The target is a sulfur relay protein of the TusE/DsrC/DsvC family from Desulfococcus, or possibly one domain of it.

Target sequence: MATIEFKGKEFDVDEDGFITDYKQWNQEWVEYVKEQEGIDELTDEHHLVVKVLQEYYEKNGIAPMVRVLSKLTKMKLKHIYELFPSGPGKGACKMAGLPKPTGCV

The starting design is a 73-residue minibinder: GQEDDEEEDMRMQYEYFKENANSKRKYFRDQRKLARSLPPEEAREMLRKLRNNIRMFREWEREMRAFERRQNQ

Backbone model:
């Protein structure tokens, strides 16, 4: 358990760098993960993936499986990896502020 | 073409499934165990959500096994 500070905001993270308190999620966290992923610019498609993940998590208490994420976003898995080099779990779910995907993605 | 893209997507989903399925099965087992130690109201809600997630996982599992069988023909 550790704390990350980025641009004046603090985030409690687990040993793999996932937020442990979803309520801490904000735009600074999005920018922090963008830099960690090496993403040059966040596009509307990036924001759509994050929004879909957050809405699903808020409703269901768990991140969607990759099959479900792909269906909801209308994106093939290859495209999700193009947007998030670390993939739907370590990339997209992390940026969305969801907990480590041990049971979802 | 489009048919090749769909086949590639299924292969990528299959590889993802293989890498993550055991971890997900362990998660489901651990969640059932945790529910036994929770107050009744919390346990019921947790198990309701878990049941839905297990159902969706079983659907995905069936799809991936069907894909695997097609690859062996």
């Amino acid at each position: 358990m550790a704390t990350i500070e980025f641009k004046g905001k603090e985030f409690d993270v687990d040993e793999d760098g996932f937020i442990t308190d979803y309520k801490q999620w904000n735009q600074e966290w999005v920018e922090y993960v963008k830099e960690q992923e090496g993403i040059d610019e966040l596009t509307d498609e990036h924001h759509l993936v994050v929004k879909v993940l957050q809405e699903y998590y808020e409703k269901n208490g768990i991140a969607p499986m990759v099959r479900v994420l792909s269906k909801l976003t209308k994106m093939k898995l290859k495209h999700i990896y193009e947007l998030f080099p670390s993939g739907p779990g370590k990339g997209a779910c992390k940026m969305a502020g969801l907990p480590k995907p041990t049971g979802c993605v | 073409g489009q048919e090749d893209d769909e086949e590639e997507d299924m292969r990528m989903q299959y590889e993802y499934f293989k890498e993550n399925a055991n971890s997900k099965r362990k998660y489901f087992r651990d969640q059932r165990k945790l529910a036994r130690s929770l107050p009744p109201e919390e346990a019921r809600e947790m198990l309701r959500k878990l049941r839905n997630n297990i159902r969706m996982f079983r659907e995905w599992e069936r799809e991936m096994r069907a894909f695997e069988r097609r690859q062996n023909q």

The target's site combines a hydrophobic stretch (I62, M65, V66), basic residues (R67, K76, K78), a patch formed by L77, Y81 and P88, and the C-terminal loop from P101 to V105. The binder meets it with two helices.

All structures and binding effects here are computed, not measured. Each step makes several swaps in the parent, the best design so far, and they are discarded unless the variant becomes the new parent.

Step 1 swaps D to E at position 9 and E to P at 63. For binding to the target, the pair is predicted to be detrimental. Binder E9 adds a hydrogen bond to the target's K78 backbone, but the salt bridges from binder positions 6 and 63 to target K76 and R67 disappear. Proline, lacking a backbone NH, may also strain the second helix.

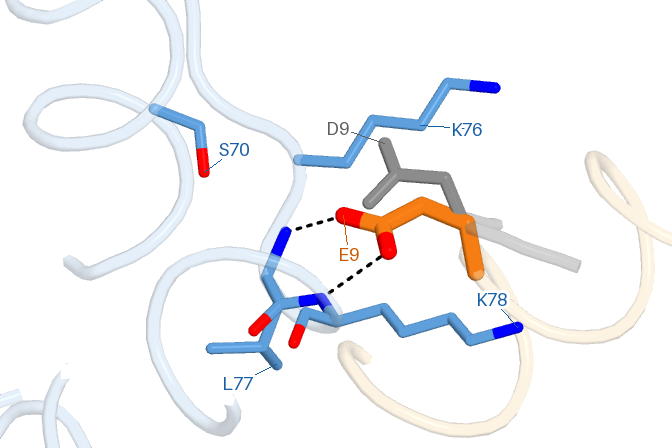
D to E at position 9, with the old side chain gray, the new one orange and target S70, K76, L77 and K78 blue. Each close-up shows one of several predicted models, with close polar atoms joined by dashes; the discussion ignores those that don't recur across predictions.

Step 2 swaps E to Y at position 8 and K to Y at 24. The variant's predicted affinity increases, and it becomes the parent. Binder Y8 rests against target K78, replacing a salt bridge. Binder Y24 trades a hydrogen bond to the target's G103 backbone for packing against M65 and V105. The rings plausibly help by covering nonpolar surface, which includes the stem of a lysine.

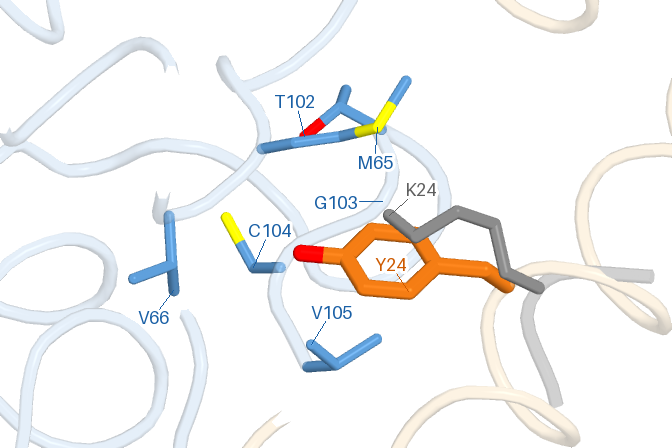
K to Y at position 24, beside target M65, G103 and V105.

Step 3 evaluates D to E at position 9 with N to V at 53, and the computed call is unfavorable. Binder E9 keeps the aspartate's contacts and adds packing against target L77, while binder V53 touches target I62 as the asparagine does. These contacts do not explain the decline.

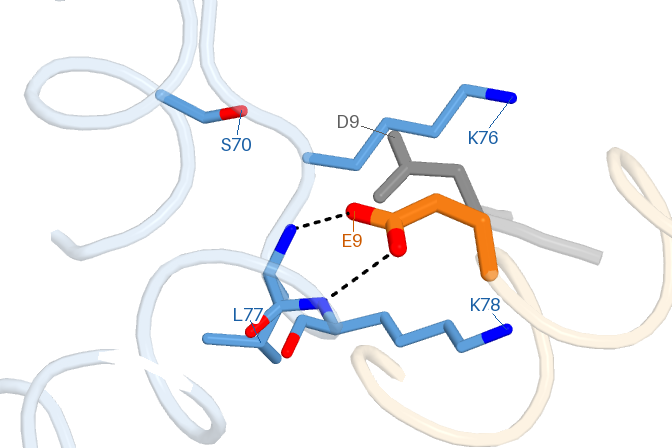
D to E at position 9, near target K76, L77 and K78.

In step 4, with E to R at position 19, Y to H at 27 and K to I at 49, modelled binding is reduced. Binder R19 gains a hydrogen bond to target Y81, and binder I49 settles against target N60. The smaller ring at 27 keeps target I62 and T102 but loses P101 and G103. No single cause can be separated.

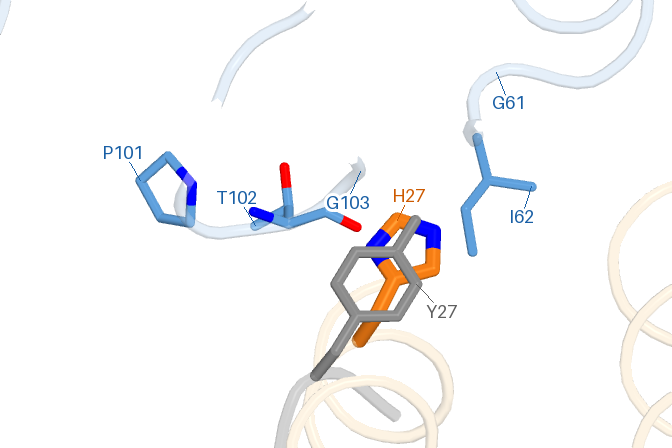
Y to H at position 27, with target I62, P101, T102 and G103.

Step 5 swaps D to N at position 9, M to S at 12 and K to P at 49. The set is predicted to be strongly detrimental. Binder N9 preserves the aspartate's contacts, but where the methionine spans target L77, K78 and Y81, serine reaches only L77. Lost nonpolar coverage and a proline within the second helix are both plausible costs.

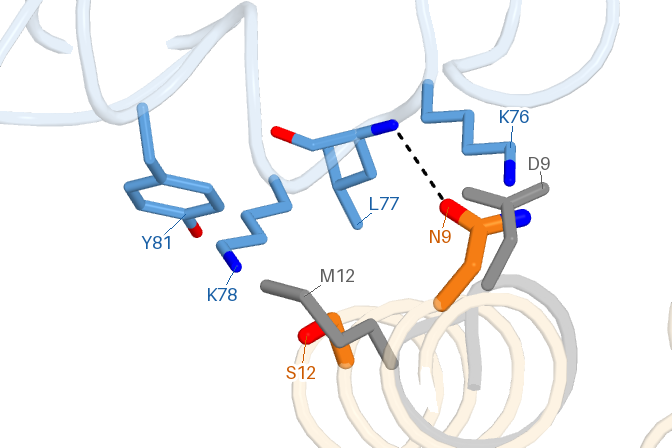
D to N at position 9 and M to S at 12, facing target K76, L77, K78 and Y81.

Step 6 swaps Y to F at position 16 and Y to H at 27. Predicted affinity decreases. Binder F16 retains target V66 and P88 but lets go of L77 and V105, and binder H27 holds only target I62. The first helix thus covers less of the target's C-terminal loop, though that need not be the cause.

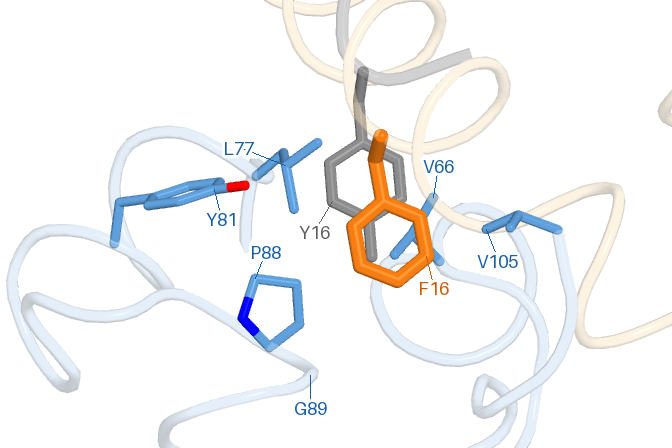
Y to F at position 16, among target V66, L77, P88 and V105.

Step 7 tests Y to E at position 24, M to Y at 56 and E to K at 63, and the computed call is strongly unfavorable. The variant cannot be placed reliably on the target, so explanations are tentative. It substitutes a charge for the ring lying on target M65 and V105, and puts a lysine where the parent pairs with the positively charged target R67.

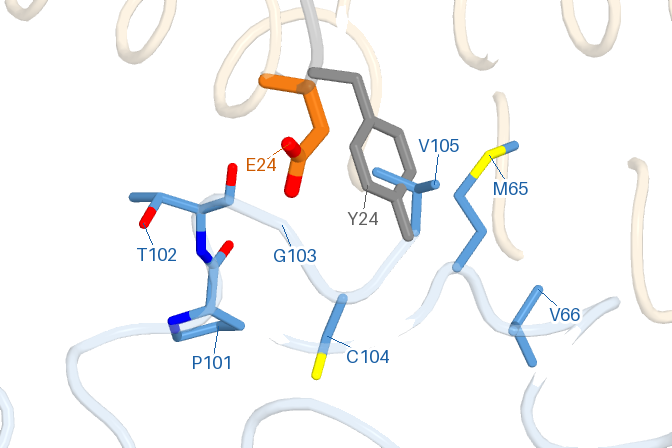
Y to E at position 24, with target M65, V66 and the loop from P101 to V105.

In step 8, with D to L at position 9, M to Y at 12 and Y to F at 16, binding is expected to be greatly reduced. The model yields no trustworthy arrangement of the complex. All three positions contact target L77 in the parent, so the swaps may jointly disrupt one patch. Leucine also lacks a side-chain acceptor for the target's backbone.

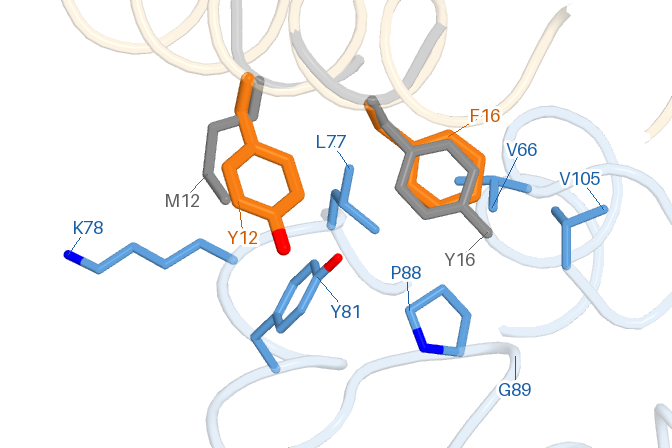
Y to F at position 16 and M to Y at 12, laid onto the parent's pose near target V66, L77, K78 and Y81.

Step 9 swaps M to V at position 12, Y to W at 16 and Y to F at 27. The combination is predicted to be highly detrimental. Binder V12 falls short of target K78, and binder F27 keeps only target I62. Binder W16 touches target V66 and G89 but loses L77, P88 and V105. Shape, beyond hydrophobicity alone, appears to matter along this helix.

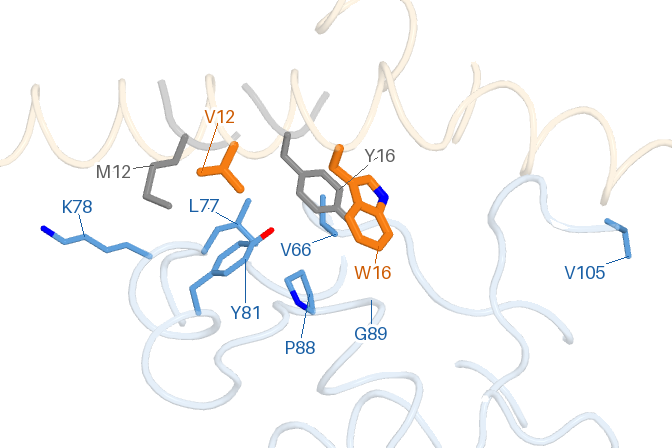
Y to W at position 16 and M to V at 12, with target V66, L77, K78, P88 and G89.

Step 10 swaps D to Q at position 9, M to Q at 12 and N to I at 20. Predicted affinity falls sharply, and the binder shifts on the target. Binder Q9 lacks the hydrogen bond to the target's L77 backbone, binder Q12 only grazes target Y81, and position 20 leaves target V105. Glutamine approaches methionine in length, but its polar tip probably suits this patch poorly.

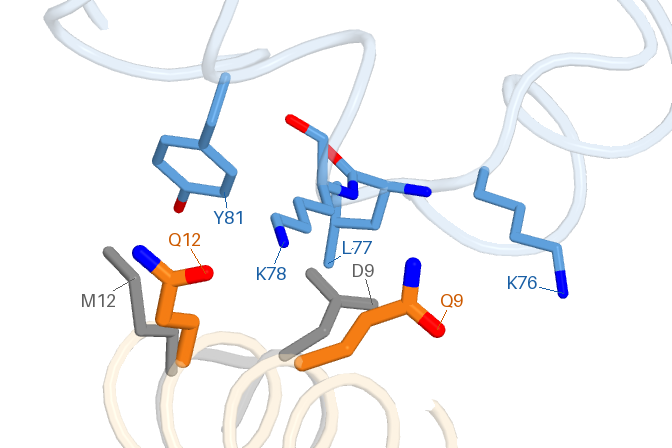
D to Q at position 9 and M to Q at 12 near target K76, L77, K78 and Y81, with the parent laid onto the new pose.

Step 11 evaluates M to F at position 12, Y to Q at 24 and K to N at 49, and the computed call is unfavorable. Binder F12 keeps the methionine's partners, and position 49 stays peripheral. Binder Q24 still touches target M65 and hydrogen bonds to the C104 backbone, but leaves V105. The new bond may not compensate for the missing ring.

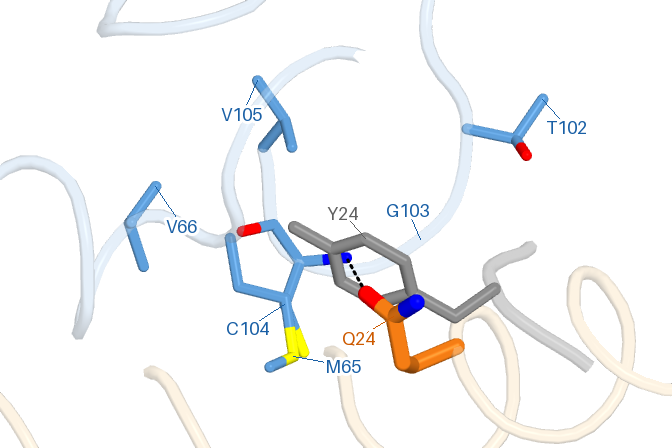
Y to Q at position 24, beside target M65, G103, C104 and V105.

In step 12, with E to T at position 6, Y to A at 24 and F to Y at 57, modelled binding is reduced. Binder Y57 stays on target M65, but binder A24 reaches only target G103, and threonine cannot keep the salt bridge to target K76. This again suggests a benefit from a large side chain at 24.

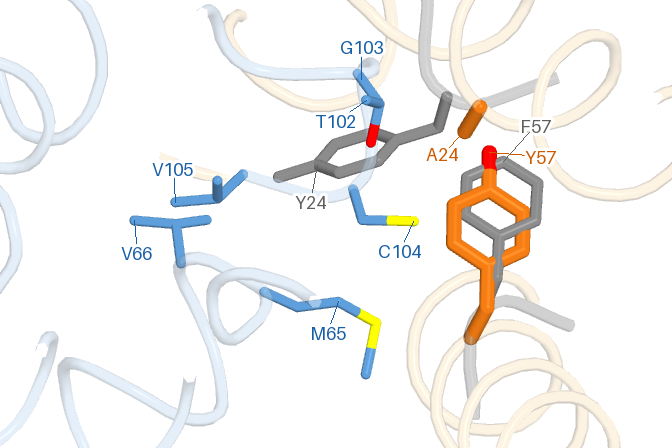
Y to A at position 24 and F to Y at 57, around target M65, G103 and V105.

Step 13 swaps N to D at position 20, Y to H at 27 and W to E at 60. The set is predicted to be beneficial and becomes the parent. Binder E60 gives up target V66, keeps packing on M65 and R67, and forms a salt bridge with R67. Binder D20 skims the target's C-terminal loop, and binder H27 touches only target I62. Elsewhere, binder Q13 and Y16 gain hydrogen bonds to target S70 and the G89 backbone, respectively. Since H27 also appears in steps 4 and 6, the new charge pair is a likelier contributor, though it is not isolated.

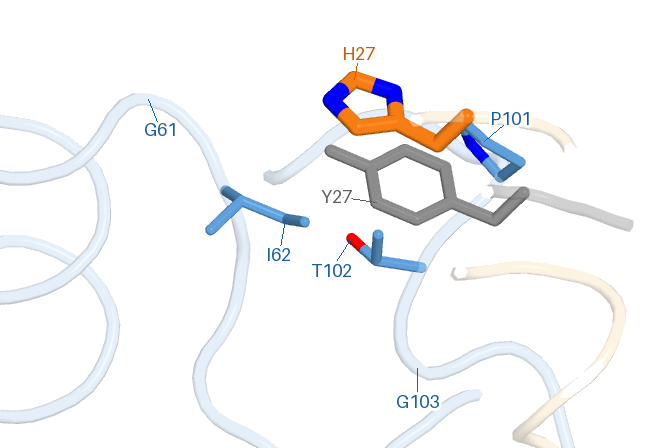
Y to H at position 27, near target I62, P101 and T102.

Step 14 swaps Y to F at position 16, D to A at 20 and Q to R at 31. Predicted affinity is roughly maintained, and the parent stands. Binder F16 loses target P88 and the hydrogen bond to G89 but picks up Y81. Binder A20 touches target G103, and position 31 still has no stable partner. Binder E60 and E63 gain salt bridges to target K71, possibly offsetting the losses.

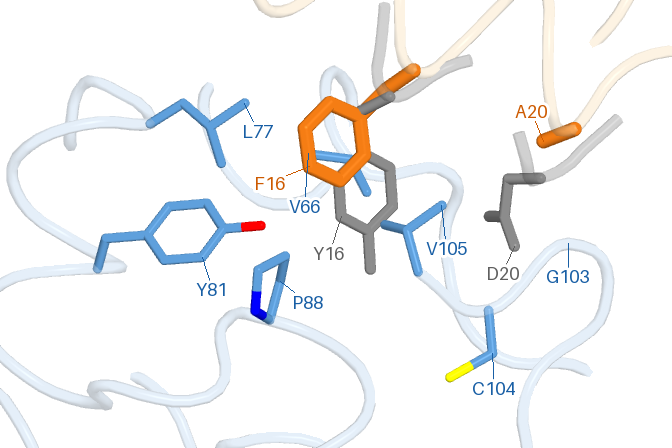
Y to F at position 16 and D to A at 20, with target Y81, P88, G103 and V105.

Step 15 tests N to M at position 53, F to R at 57 and E to D at 63, and the computed call is strongly unfavorable. Binder D63 retains the salt bridge to target R67, but methionine at 53 loses the hydrogen bond to the target's N60 backbone. Binder R57 sets a charged side chain against nonpolar target M65, probably a poorer match than a ring.

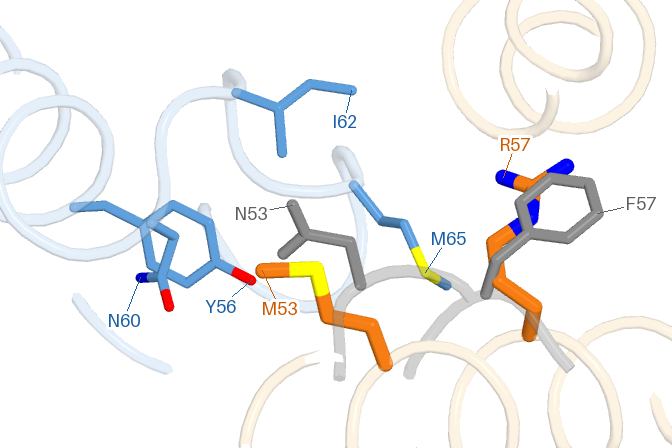
N to M at position 53 and F to R at 57, facing target N60, I62 and M65.

In step 16, with E to D at position 6, M to F at 10 and Y to V at 24, binding is expected to be much reduced. Binder D6 still pairs with target K76, and binder F10 gains packing on target R67. The parent's Y24 covers target I62, M65 and T102 and hydrogen bonds to the A63 and P64 backbone. Valine reaches only target M65 and G103, suggesting that a small hydrophobe cannot replace the ring and hydroxyl.

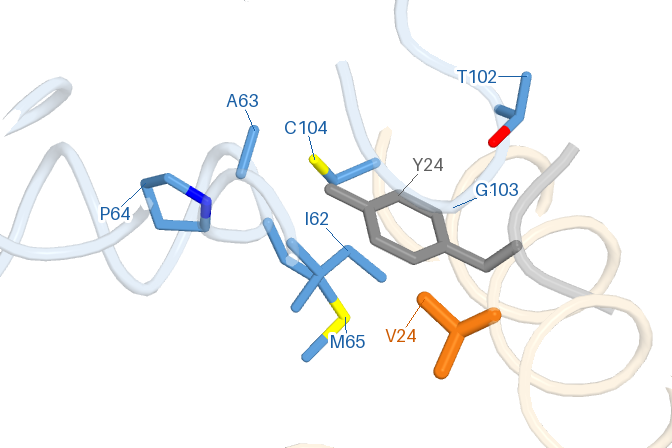
Y to V at position 24, with target I62, A63, P64, M65 and T102.

Step 17 swaps E to K at position 6, Q to R at 13 and F to W at 28. The set is predicted to be detrimental. Binder W28 packs against target I62, but binder K6 forfeits the salt bridge to target K76. Binder R13 loses the glutamine's hydrogen bonds to target S70 and the R67 backbone, and brings its charge close to R67. Repulsion from this basic surface is a reasonable explanation.

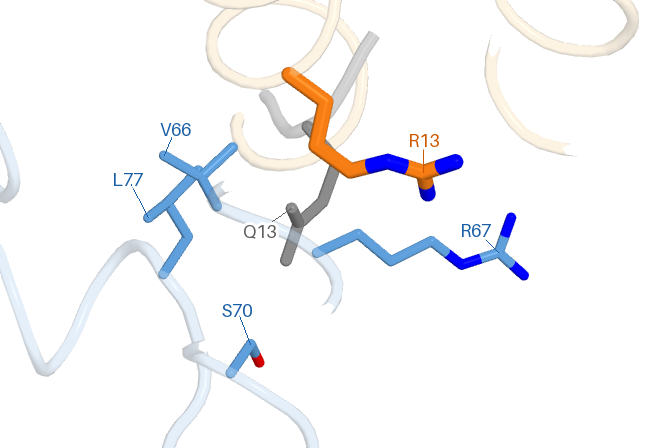
Q to R at position 13, near target V66, R67, S70 and L77.

Step 18 swaps D to E at position 9, M to V at 56 and E to V at 63. Predicted affinity increases, and the variant becomes the parent. The longer binder E9 adds packing against target L77 and a hydrogen bond to the K78 backbone. Binder V56 only brushes the target. Binder V63 loses its salt bridge but still lies against target R67, now joined by binder M64. With binder E60 supplying a countercharge, nonpolar packing may suffice at 63. Given steps 1 and 3, E9 cannot be credited alone.

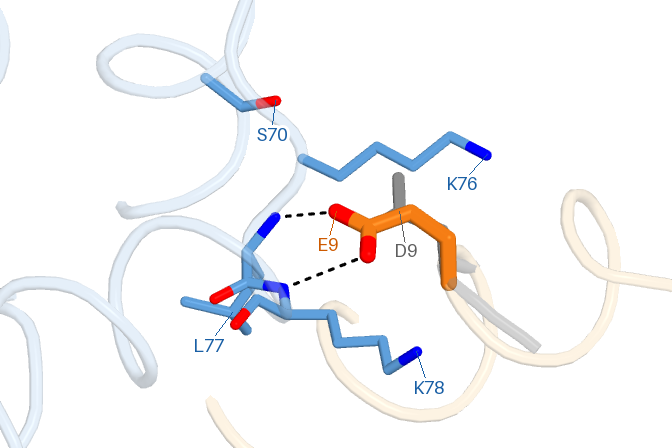
D to E at position 9, beside target S70, K76, L77 and K78.

Step 19 evaluates E to Q at position 9, V to L at 56 and E to D at 60, and the computed call is strongly unfavorable. Binder Q9 loses the hydrogen bond to the target's K78 backbone, and binder L56 remains marginal. The shorter binder D60 keeps its salt bridge to target R67 but no longer reaches V68. Charge at 9 and reach at 60 may both matter, although the contact changes are modest for so large a drop.

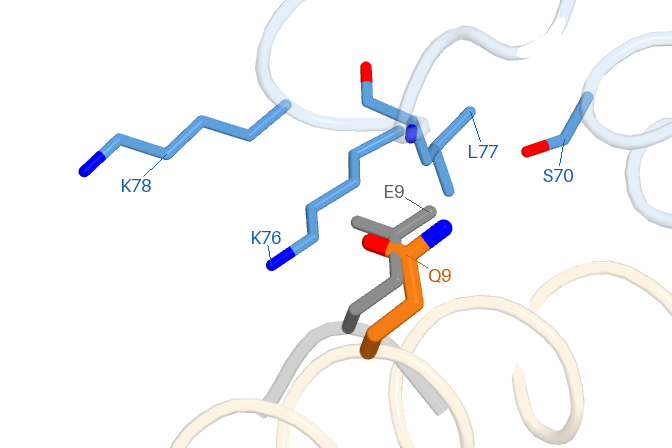
E to Q at position 9, with target K76, L77 and K78.

The best design is that of step 18, which also carries the swaps of steps 2 and 13. It is predicted to bind far better than the starting design, with a confidently modelled interface.

Final sequence: GQEDDEEYEMRMQYEYFKEDANSYRKHFRDQRKLARSLPPEEAREMLRKLRNNIRVFREEERVMRAFERRQNQ

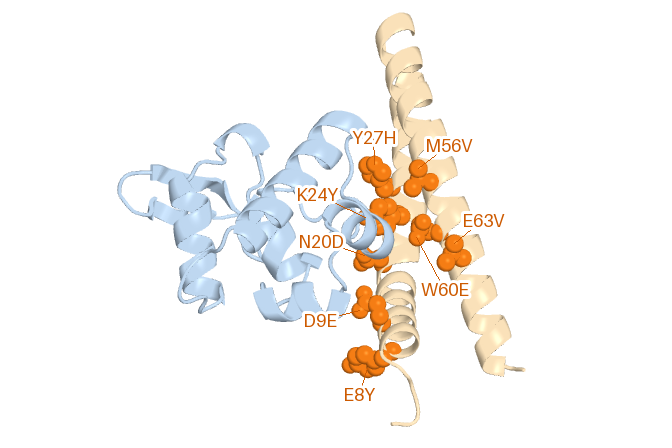
The whole final complex, with the target pale blue, the binder pale orange and side chains that differ from the start as orange spheres.

Although no swap is tested alone, the predictions favor a consistent arrangement. On the binder's first helix, they favor an acid at 9 against the target's L77 and K78 backbone, methionine at 12 across target L77, K78 and Y81, and neutral glutamine at 13 beside target R67. Position 16 suits tyrosine against target V66, L77, P88 and V105, with phenylalanine tolerated in one setting. Tyrosine is favored at 24, over target I62 and M65, as every replacement tried there accompanies weaker predicted binding.

On the second helix, the predictions favor asparagine at 53 by the target's N60 backbone and phenylalanine at 57 on target M65. Target R67 is best met by glutamate at binder position 60, with nonpolar side chains at 63 and 64. They disfavor prolines within the helix, positive charges facing target R67 or K76, small or polar residues at 12, and loss of the ring at 24.